The target was a peptidase A2 domain-containing protein from the unclassified Parcubacteria group, possibly a single domain of it: MIFPYRPYEVQPTPWFPEGIVYRPTIPVRVASAGRDTTVVSLVDTGADETVLPDFLVSYLGIETDTRKEATFRGIGGQPVHGVFGDVTLELQEGQRSYRWETTVAFISGPTVAVLGRHGFLDHFRATFDDVQRKLHLQFYHKPRRRRRSKTGMPDRPV

The starting binder was a nanobody, numbered sequentially along its chain: QVQLVESGGGLVQAGGSLRLSCAASGITSDNVVMGWYRQAPGKERELVAGIMLKDSGPYYADSVKGRFTISRDNAKNTVYLQMNSLKPEDTAVYYCAANDFDAFPWAYWGQGTQVTVSS

Predicted complex (target, then binder):
């Protein structure tokens, strides 16, 4: 699957007068309990977890387990608390689609949706082509053997 | 850029009502959730209510279901929170917030409006 980088306006400077950057953001369909929406999300190799805003919990009616909490820390930032919940993620390019169940973190407030190492990148071979401004994703399909039948925890490496 | 302007906070007696408003500008799609968070002193920020602009589907925290109603005015691009049967526990700073799921990166907060419920 191939996804063009998307353009974003940024503050122009004397050193960067164009004021446009291109980012590997892709539309991902997030589904639960018979409801869905598409979320333009950043593919981020520096993120350990896949993280979505908790507005999606409300909109999609996602059941979260408050006993499955995590703390997230950015560079120089305050810790941010999140809770885990199960979703179905889907990527589509023309007639091709990939759908998988996974567990993602939900954090409070409006935030950037991030597709991280766990829950997203562990399903793909990803190539970031900054020359052509394209993200290439090859679905990483392991030989058919499930570790256990767990919703949102498919054939990920341990 | 997106700007959120809140109004309608104040002091009210328990059992009373208030209506909060959030006027939004710069929103360019309808795949947007707008809503309200609140933060009481010494507590973490919590989601109160949200509404998806594309289908007007409302959502509520359990603590406010049946008492609060979120709605929108399509003509004014404004979201309202009608707060009825107010309790002292509803005392907090209320923040309008938005996530646009088609535009990235986006995280917007209003300045906050104080709601104080006296017993």
């Amino acid at each position: 699957m191939i996804f063009p980088y998307r353009p974003y306006e940024v503050q122009p400077t004397p050193w960067f007068p164009e004021g446009i950057v291109y980012r590997p953001t892709i539309p991902v369909r997030v589904a639960s309990a018979g409801r869905d929406t598409t979320v333009v999300s950043l593919v981020d190799t520096g993120a350990d977890e896949t993280v979505l805003p908790d507005f999606l919990v409300s909109y999609l009616g996602i059941e979260t387990d408050t006993r499955k909490e995590a703390t997230f820390r950015g560079i120089g930032g305050q810790p941010v608390h999140g809770v885990f919940g199960d979703v179905t993620l889907e990527l589509q390019e023309g007639q091709r689609s990939y759908r998988w169940e996974t567990t993602v973190a939900f954090i409070s407030g409006p935030t950037v949706a991030v597709l991280g190492r766990h829950g997203f990148l562990d399903h793909f071979r990803a190539t970031f082509d900054d020359v052509q401004r394209k993200l290439h994703l090859q679905f990483y399909h392991k030989p058919r053997r499930r570790r256990r039948s767990k919703t949102g925890m498919p054939d990920r490496p341990v | 850029q997106v700007q959120l302007v809140e109004s309608g906070g104040g002091l009210v007696q328990a059992g009373g009502s208030l209506r909060l408003s959030c006027a939004a500008s710069g929103i360019t799609s309808d795949n947007v959730v707008m809503g309200w968070y609140r933060q009481a002193p010494g507590k973490e920020r919590e989601l109160v209510a949200g509404i998806m602009l594309k289908d007007s589907g409302p959502y509520y925290a359990d603590s406010v279901k049946g008492r609060f109603t979120i709605s929108r005015d399509n003509a004014k691009n404004t979201v309202y929170l009608q707060m009825n049967s107010l309790k002292p526990e509803d005392t907090a700073v209320y923040y309008c917030a938005a996530n646009d799921f088609d535009a990235f990166p986006w995280a917007y907060w209003g300045q906050g409006t104080q709601v104080t419920v006296s017993s």

The site combined a target helix carrying F55, S58 and Y59, strands carrying Y8 and T37 through L42, and a loop around P110. The nanobody's CDR1 reached target T37, its CDR2 lay against the helix, and its CDR3 spread over the strands and loop, with framework residues adding contacts. All structures and outcomes here were model predictions, and experiments might show different effects on binding.

The first variant combined M52→F and G57→W in CDR2. M52 had rested against target Y59, while G57 had no steady contact. The pair was predicted to boost binding greatly and became the parent sequence. F52 stayed on target Y59, W57 reached target R35, S58 and Y59, and CDR3 gained backbone hydrogen bonds to target R6 and Y8. The aromatic rings probably covered the helix more fully, although their contributions could not be separated.

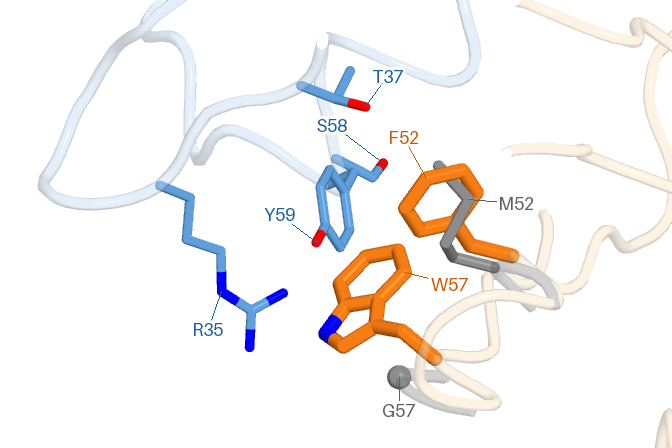
M52→F and G57→W are shown near target R35, S58 and Y59, with old side chains gray, new ones orange and target residues blue. These views use one predicted model apiece and draw its polar contacts as dashes; the discussion ignores those that don't recur across predictions.

Next came Y59→H in CDR2 and F101→N in CDR3. Binder Y59 had touched target S58, and F101 had packed against target V39, P53 and L56. This variant ranked far lower. H59 added target F55, and N101 lay against target V39 and F55, keeping its backbone hydrogen bond with target V40. A polar amide was probably a poor match for these nonpolar neighbors.

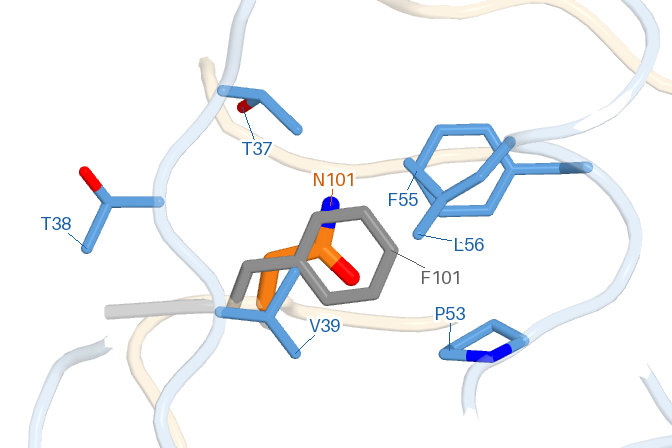
F101→N is shown among target V39, P53, F55 and L56.

V33→Y enlarged a CDR1 residue that touched target F55, while D102→P changed a CDR3 residue whose backbone bonded to target R6. Together they were predicted to be severely damaging. No reliable binding pose emerged, so contacts could not explain the result. Tyrosine may have crowded the helix, or proline may have distorted the loop.

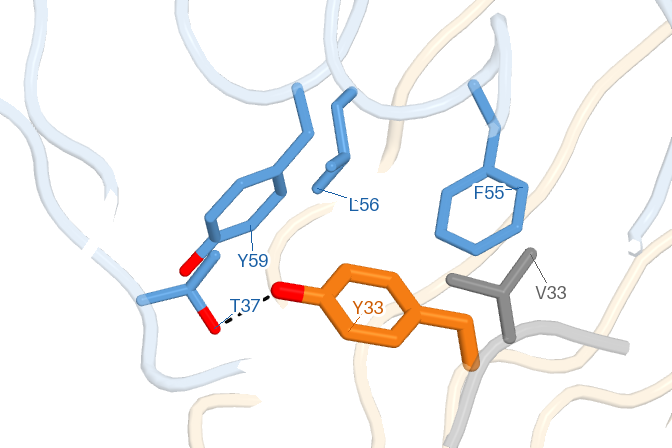
V33→Y is shown with target T37, F55, L56 and Y59.

Y59→F removed the hydroxyl from the binder ring beside target S58, and F101→P replaced the ring lying on target V39, P53 and L56. The variant came out far behind in the prediction. F59 touched more of the helix, but P101 met only target V40 and lost the backbone bond to it. Binder N31 and D55 also lost hydrogen bonds. Proline has no amide hydrogen and restricts the backbone, which probably disrupted pairing with the target strand.

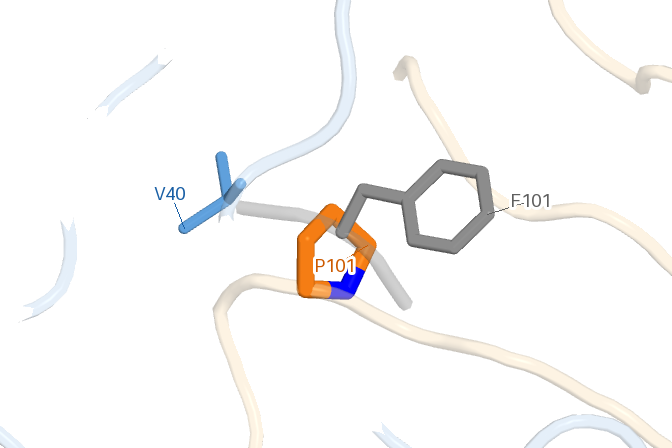
F101→P is shown beside target V40, with the old binder laid onto the new pose.

F52→L and D102→S altered the ring on target Y59 and the residue bonded to target R6. They were predicted to diminish binding sharply. L52 still reached the helix, at target F55 and Y59, but S102 only grazed target R6 and V40, and binder A103 and P105 lost contacts. Although D102 bonded through its backbone, its side chain may have helped to shape CDR3.

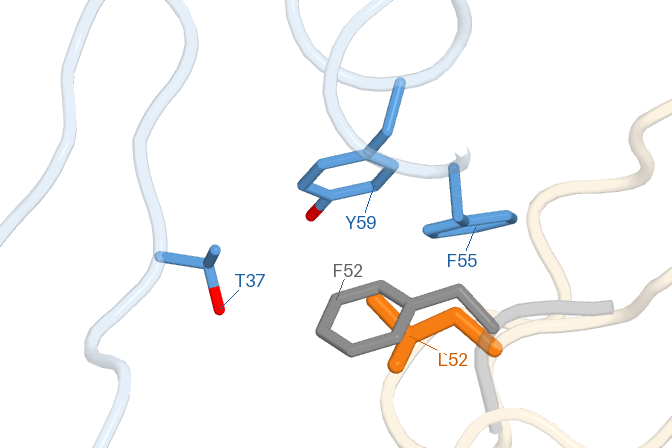
F52→L is shown near target T37, F55 and Y59.

Another variant paired F52→L, again facing target Y59, with P105→L in CDR3. P105 had nestled among target Y8, T25, V40, S41, L42 and V112 and shared a backbone hydrogen bond with target A113. The pair ranked much lower. L52 kept its partner, but L105 merely brushed target V112, and the backbone bonds to target R6 and Y8 disappeared. The compact proline ring probably fitted a recess that leucine could not occupy in the same way.

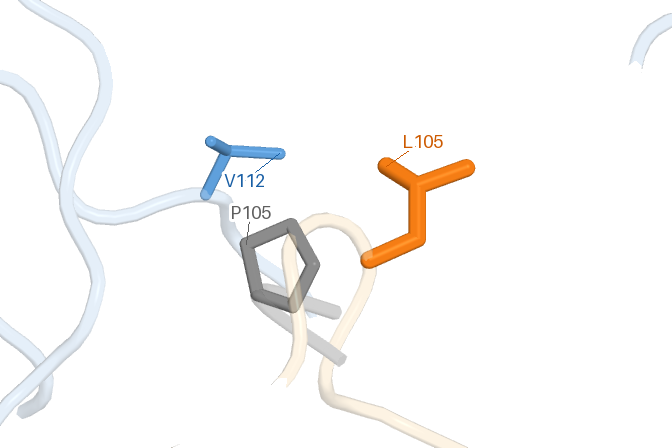
P105→L is shown beside target V112, with the old binder superimposed on the new pose.

N31→Y in CDR1 was combined with F52→I. N31 had formed hydrogen bonds with target T37 and the backbone of target T38, while F52 had leaned on target Y59. The prediction put this variant far behind, with no dependable placement on the target. A bulky ring may have been unable to reproduce the short amide's bonds, but there were no contacts to confirm this.

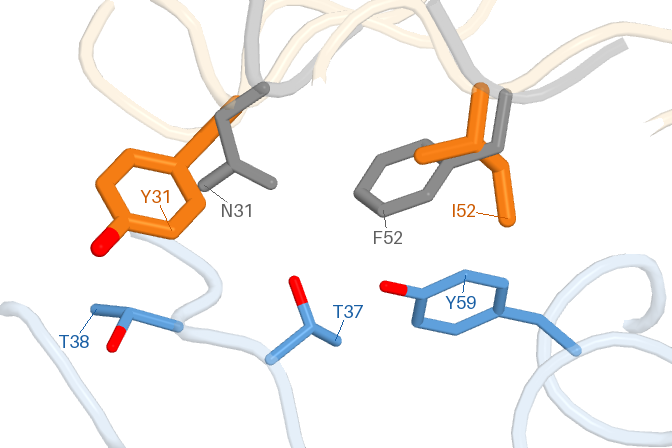
N31→Y and F52→I are shown with target T37, T38 and Y59.

N31→I removed the amide bonded to target T37 and T38, and Y59→Q replaced the binder ring on target S58. The combination was predicted to be highly damaging. Q59 gained a hydrogen bond to the backbone of target F55, but I31 made no lasting contact and CDR3 lost some of its hold on the strands. Isoleucine's side chain cannot form hydrogen bonds, a likely part of the cost.

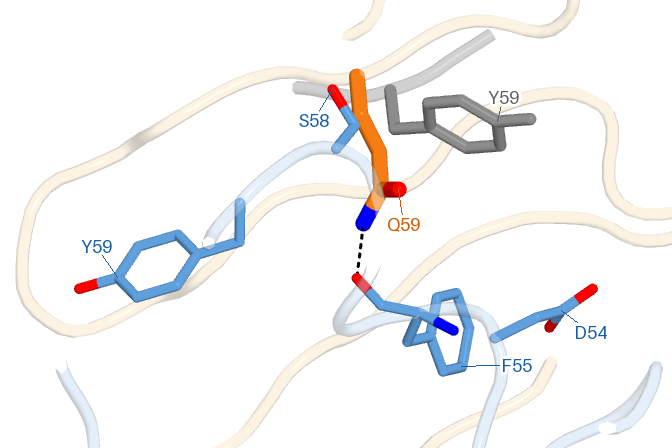
Binder Y59→Q is shown against target D54, F55, S58 and Y59.

N31→Y was then joined by D102→E, so that the residues bonded to target T37, T38 and R6 both grew larger. This variant ranked far below the parent sequence, and its pose was too uncertain to interpret. Glutamate preserved the charge, and both variants carrying Y31 had lacked a clear pose, which cast suspicion on the tyrosine without isolating it.

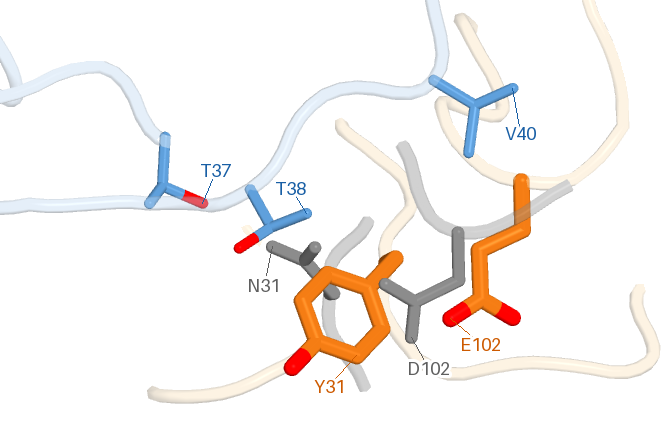
N31→Y and D102→E are shown near target T37, T38 and V40.

N31→R placed a long, charged side chain at the contact with target T37 and T38, while Y59→L changed the binder's contact with target S58. Predicted binding was greatly diminished. L59 lay against target F55 and S58, but R31 only skimmed the two threonines. Arginine is a good hydrogen-bond donor, so the missing bonds suggested that length and geometry mattered as well as polarity.

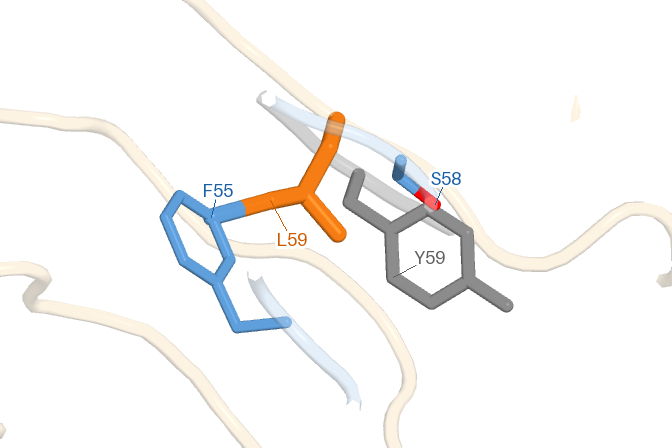
Binder Y59→L is shown beside target F55 and S58.

Within CDR2, D55→E lengthened a residue that packed against and hydrogen-bonded to target Y59, and Y59→H shrank the binder ring on target S58. The pair came out far behind in the prediction. Local contacts did not explain this, since E55 kept both interactions and H59 added a hydrogen bond to target S58. The cost may have arisen in CDR3, which lost its backbone bonds to target R6 and Y8.

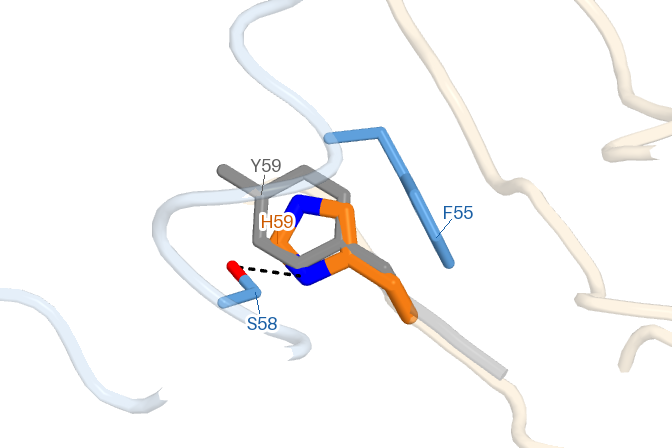
Binder Y59→H is shown with target F55 and S58.

F101→L and A103→T both lay in CDR3. F101 had covered target V39, P53 and L56, and the backbone of A103 had bonded to target Y8. The variant was predicted to be advantageous and became the new parent sequence. L101 packed against target V39 and F55, both positions kept their backbone bonds, and binder N99 gained a bond to the backbone of target T111. Leucine touched the same residues that asparagine had, suggesting that nonpolar character mattered here, though T103 may have shared the credit.

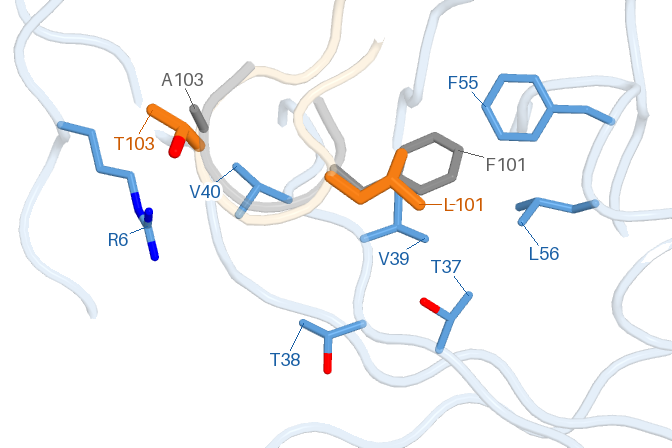
F101→L and A103→T are shown near target R6, V39, V40 and F55.

On this background, L101→D put a charge against target V39 and F55, and P105→M replaced the proline seated among target Y8, T25 and V40 through L42. The result ranked far lower and yielded no trustworthy pose. Burying a carboxylate and loosening the loop were both plausible penalties, although neither could be traced to contacts.

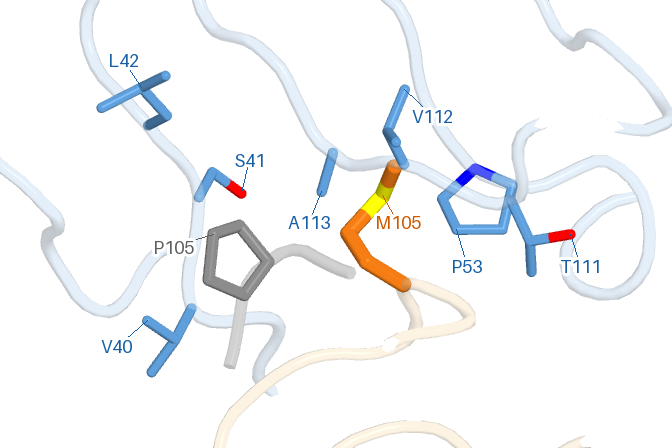
P105→M is shown near target V40, L42, V112 and A113, with the variant laid onto the earlier design's pose.

F52→W enlarged the ring that now touched target F55, L56 and Y59, while P105→F introduced an aromatic residue at the backbone bond with target A113. These replacements were predicted to be strongly damaging. W52 added target T37, but F105 lay against target Y8, R23 and V112, without the backbone bond or most of proline's partners. Phenylalanine was probably too large for the recess.

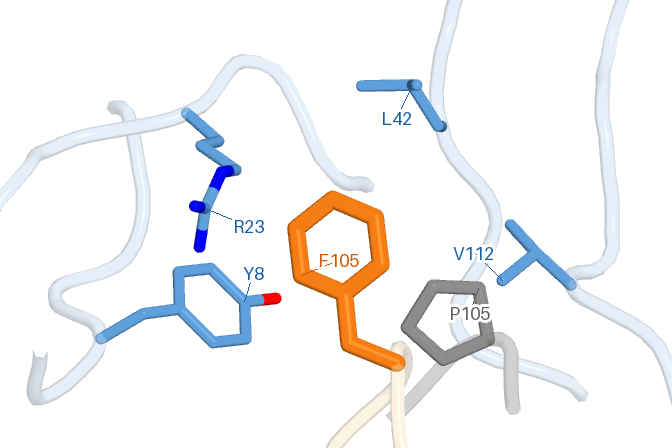
P105→F is shown with target Y8, R23, L42 and V112, with the old binder laid onto the new pose.

F52→W, on the same helix patch, was also paired with A107→W, at a CDR3 position touching target T111. This variant ranked lower. W52 again reached target T37, and W107 added target F55, P110 and a bond to the backbone of target T111. However, binder N99 and T103 lost their hydrogen bonds, suggesting that the extra bulk displaced interactions already in place.

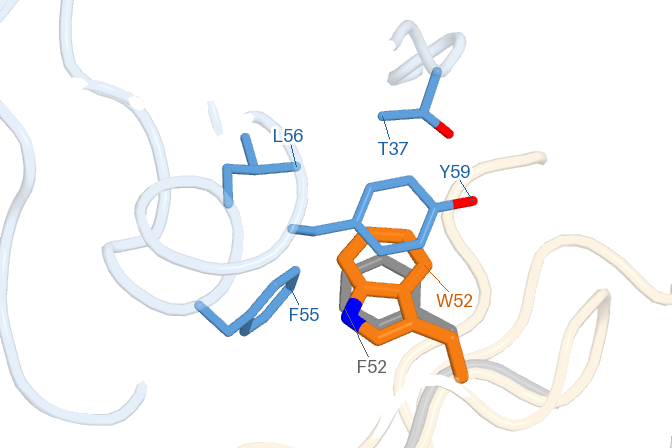
F52→W is shown among target T37, F55, L56 and Y59.

V33→I and F104→L kept nonpolar side chains against target F55 and Y8, respectively. The prediction placed them far behind the parent sequence. Each new residue retained its partner, so the immediate contacts offered no explanation. Elsewhere, binder F52 left target L56 and binder N99 left target F55 and T111, perhaps because small changes in shape shifted their neighbors.

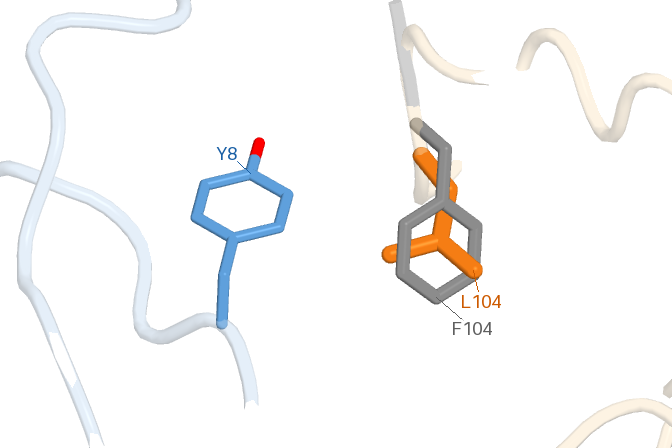
F104→L is shown beside target Y8.

F104→Y added a hydroxyl to the ring on target Y8, and P105→G removed the side chain lodged among the target strands. The pair was predicted to diminish binding. G105 made no stable contact, while Y104 spread onto target T25, S41 and L42. By occupying part of the vacated surface, tyrosine may have made this loss milder than those of the other variants lacking P105.

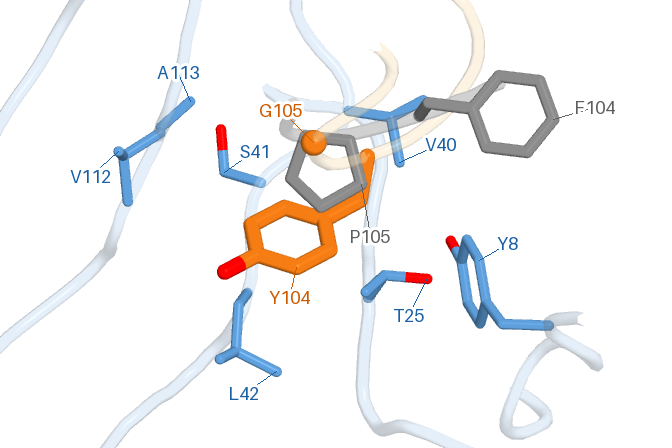
F104→Y and P105→G are shown with target Y8, T25, S41, L42 and A113.

N31→L replaced the amide bonded to target T37 and T38, and W57→F reduced the ring on target Y59. The variant ranked much lower. F57 reached target R35, S58 and Y59, but L31 found no steady partner, and binder N99 and T103 lost hydrogen bonds. As with isoleucine, the loss of polar anchoring at position 31 was a likely contributor.

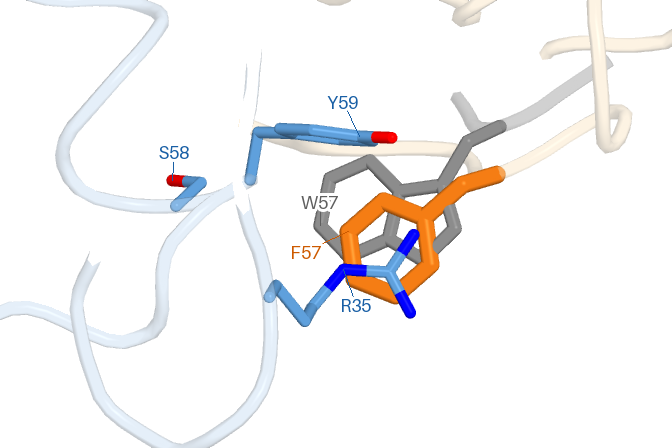
W57→F is shown near target R35, S58 and Y59.

The best design carried M52→F, G57→W, F101→L and A103→T. It ranked far higher than the starting nanobody and had a confidently predicted interface: QVQLVESGGGLVQAGGSLRLSCAASGITSDNVVMGWYRQAPGKERELVAGIFLKDSWPYYADSVKGRFTISRDNAKNTVYLQMNSLKPEDTAVYYCAANDLDTFPWAYWGQGTQVTVSS

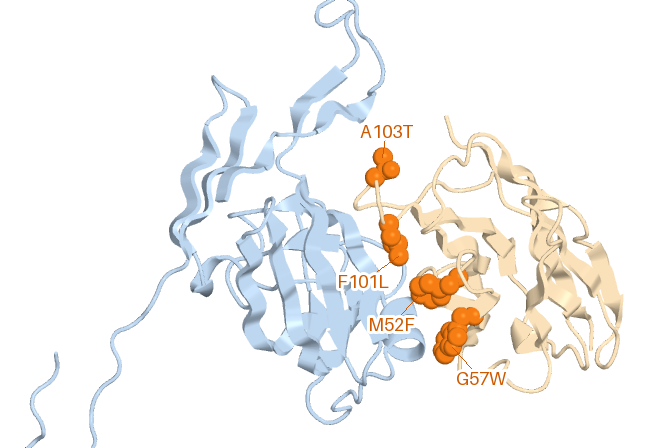
The final complex is shown with the target pale blue, the binder pale orange and the side chains that differ from the start as orange spheres.

Overall, the predictions favored a binder that covered the target helix with nonpolar side chains and met the strands with well-placed hydrogen bonds, although paired replacements left each individual preference an inference. Around target F55 and Y59, they favored aromatic F52 and W57, supported by the binder's V33, D55 and Y59. Along the strands, they favored the short amide of N31, a hydrophobic residue such as leucine at 101 with its backbone free to pair with target V40, the backbone bonds of D102 and T103, and a compact proline at 105 beside F104. The changes to avoid were bulky or nonpolar residues at binder position 31, polar residues or proline at 101, replacement of D102 or P105, and extra bulk that gained local contacts at the expense of CDR3's hydrogen bonds.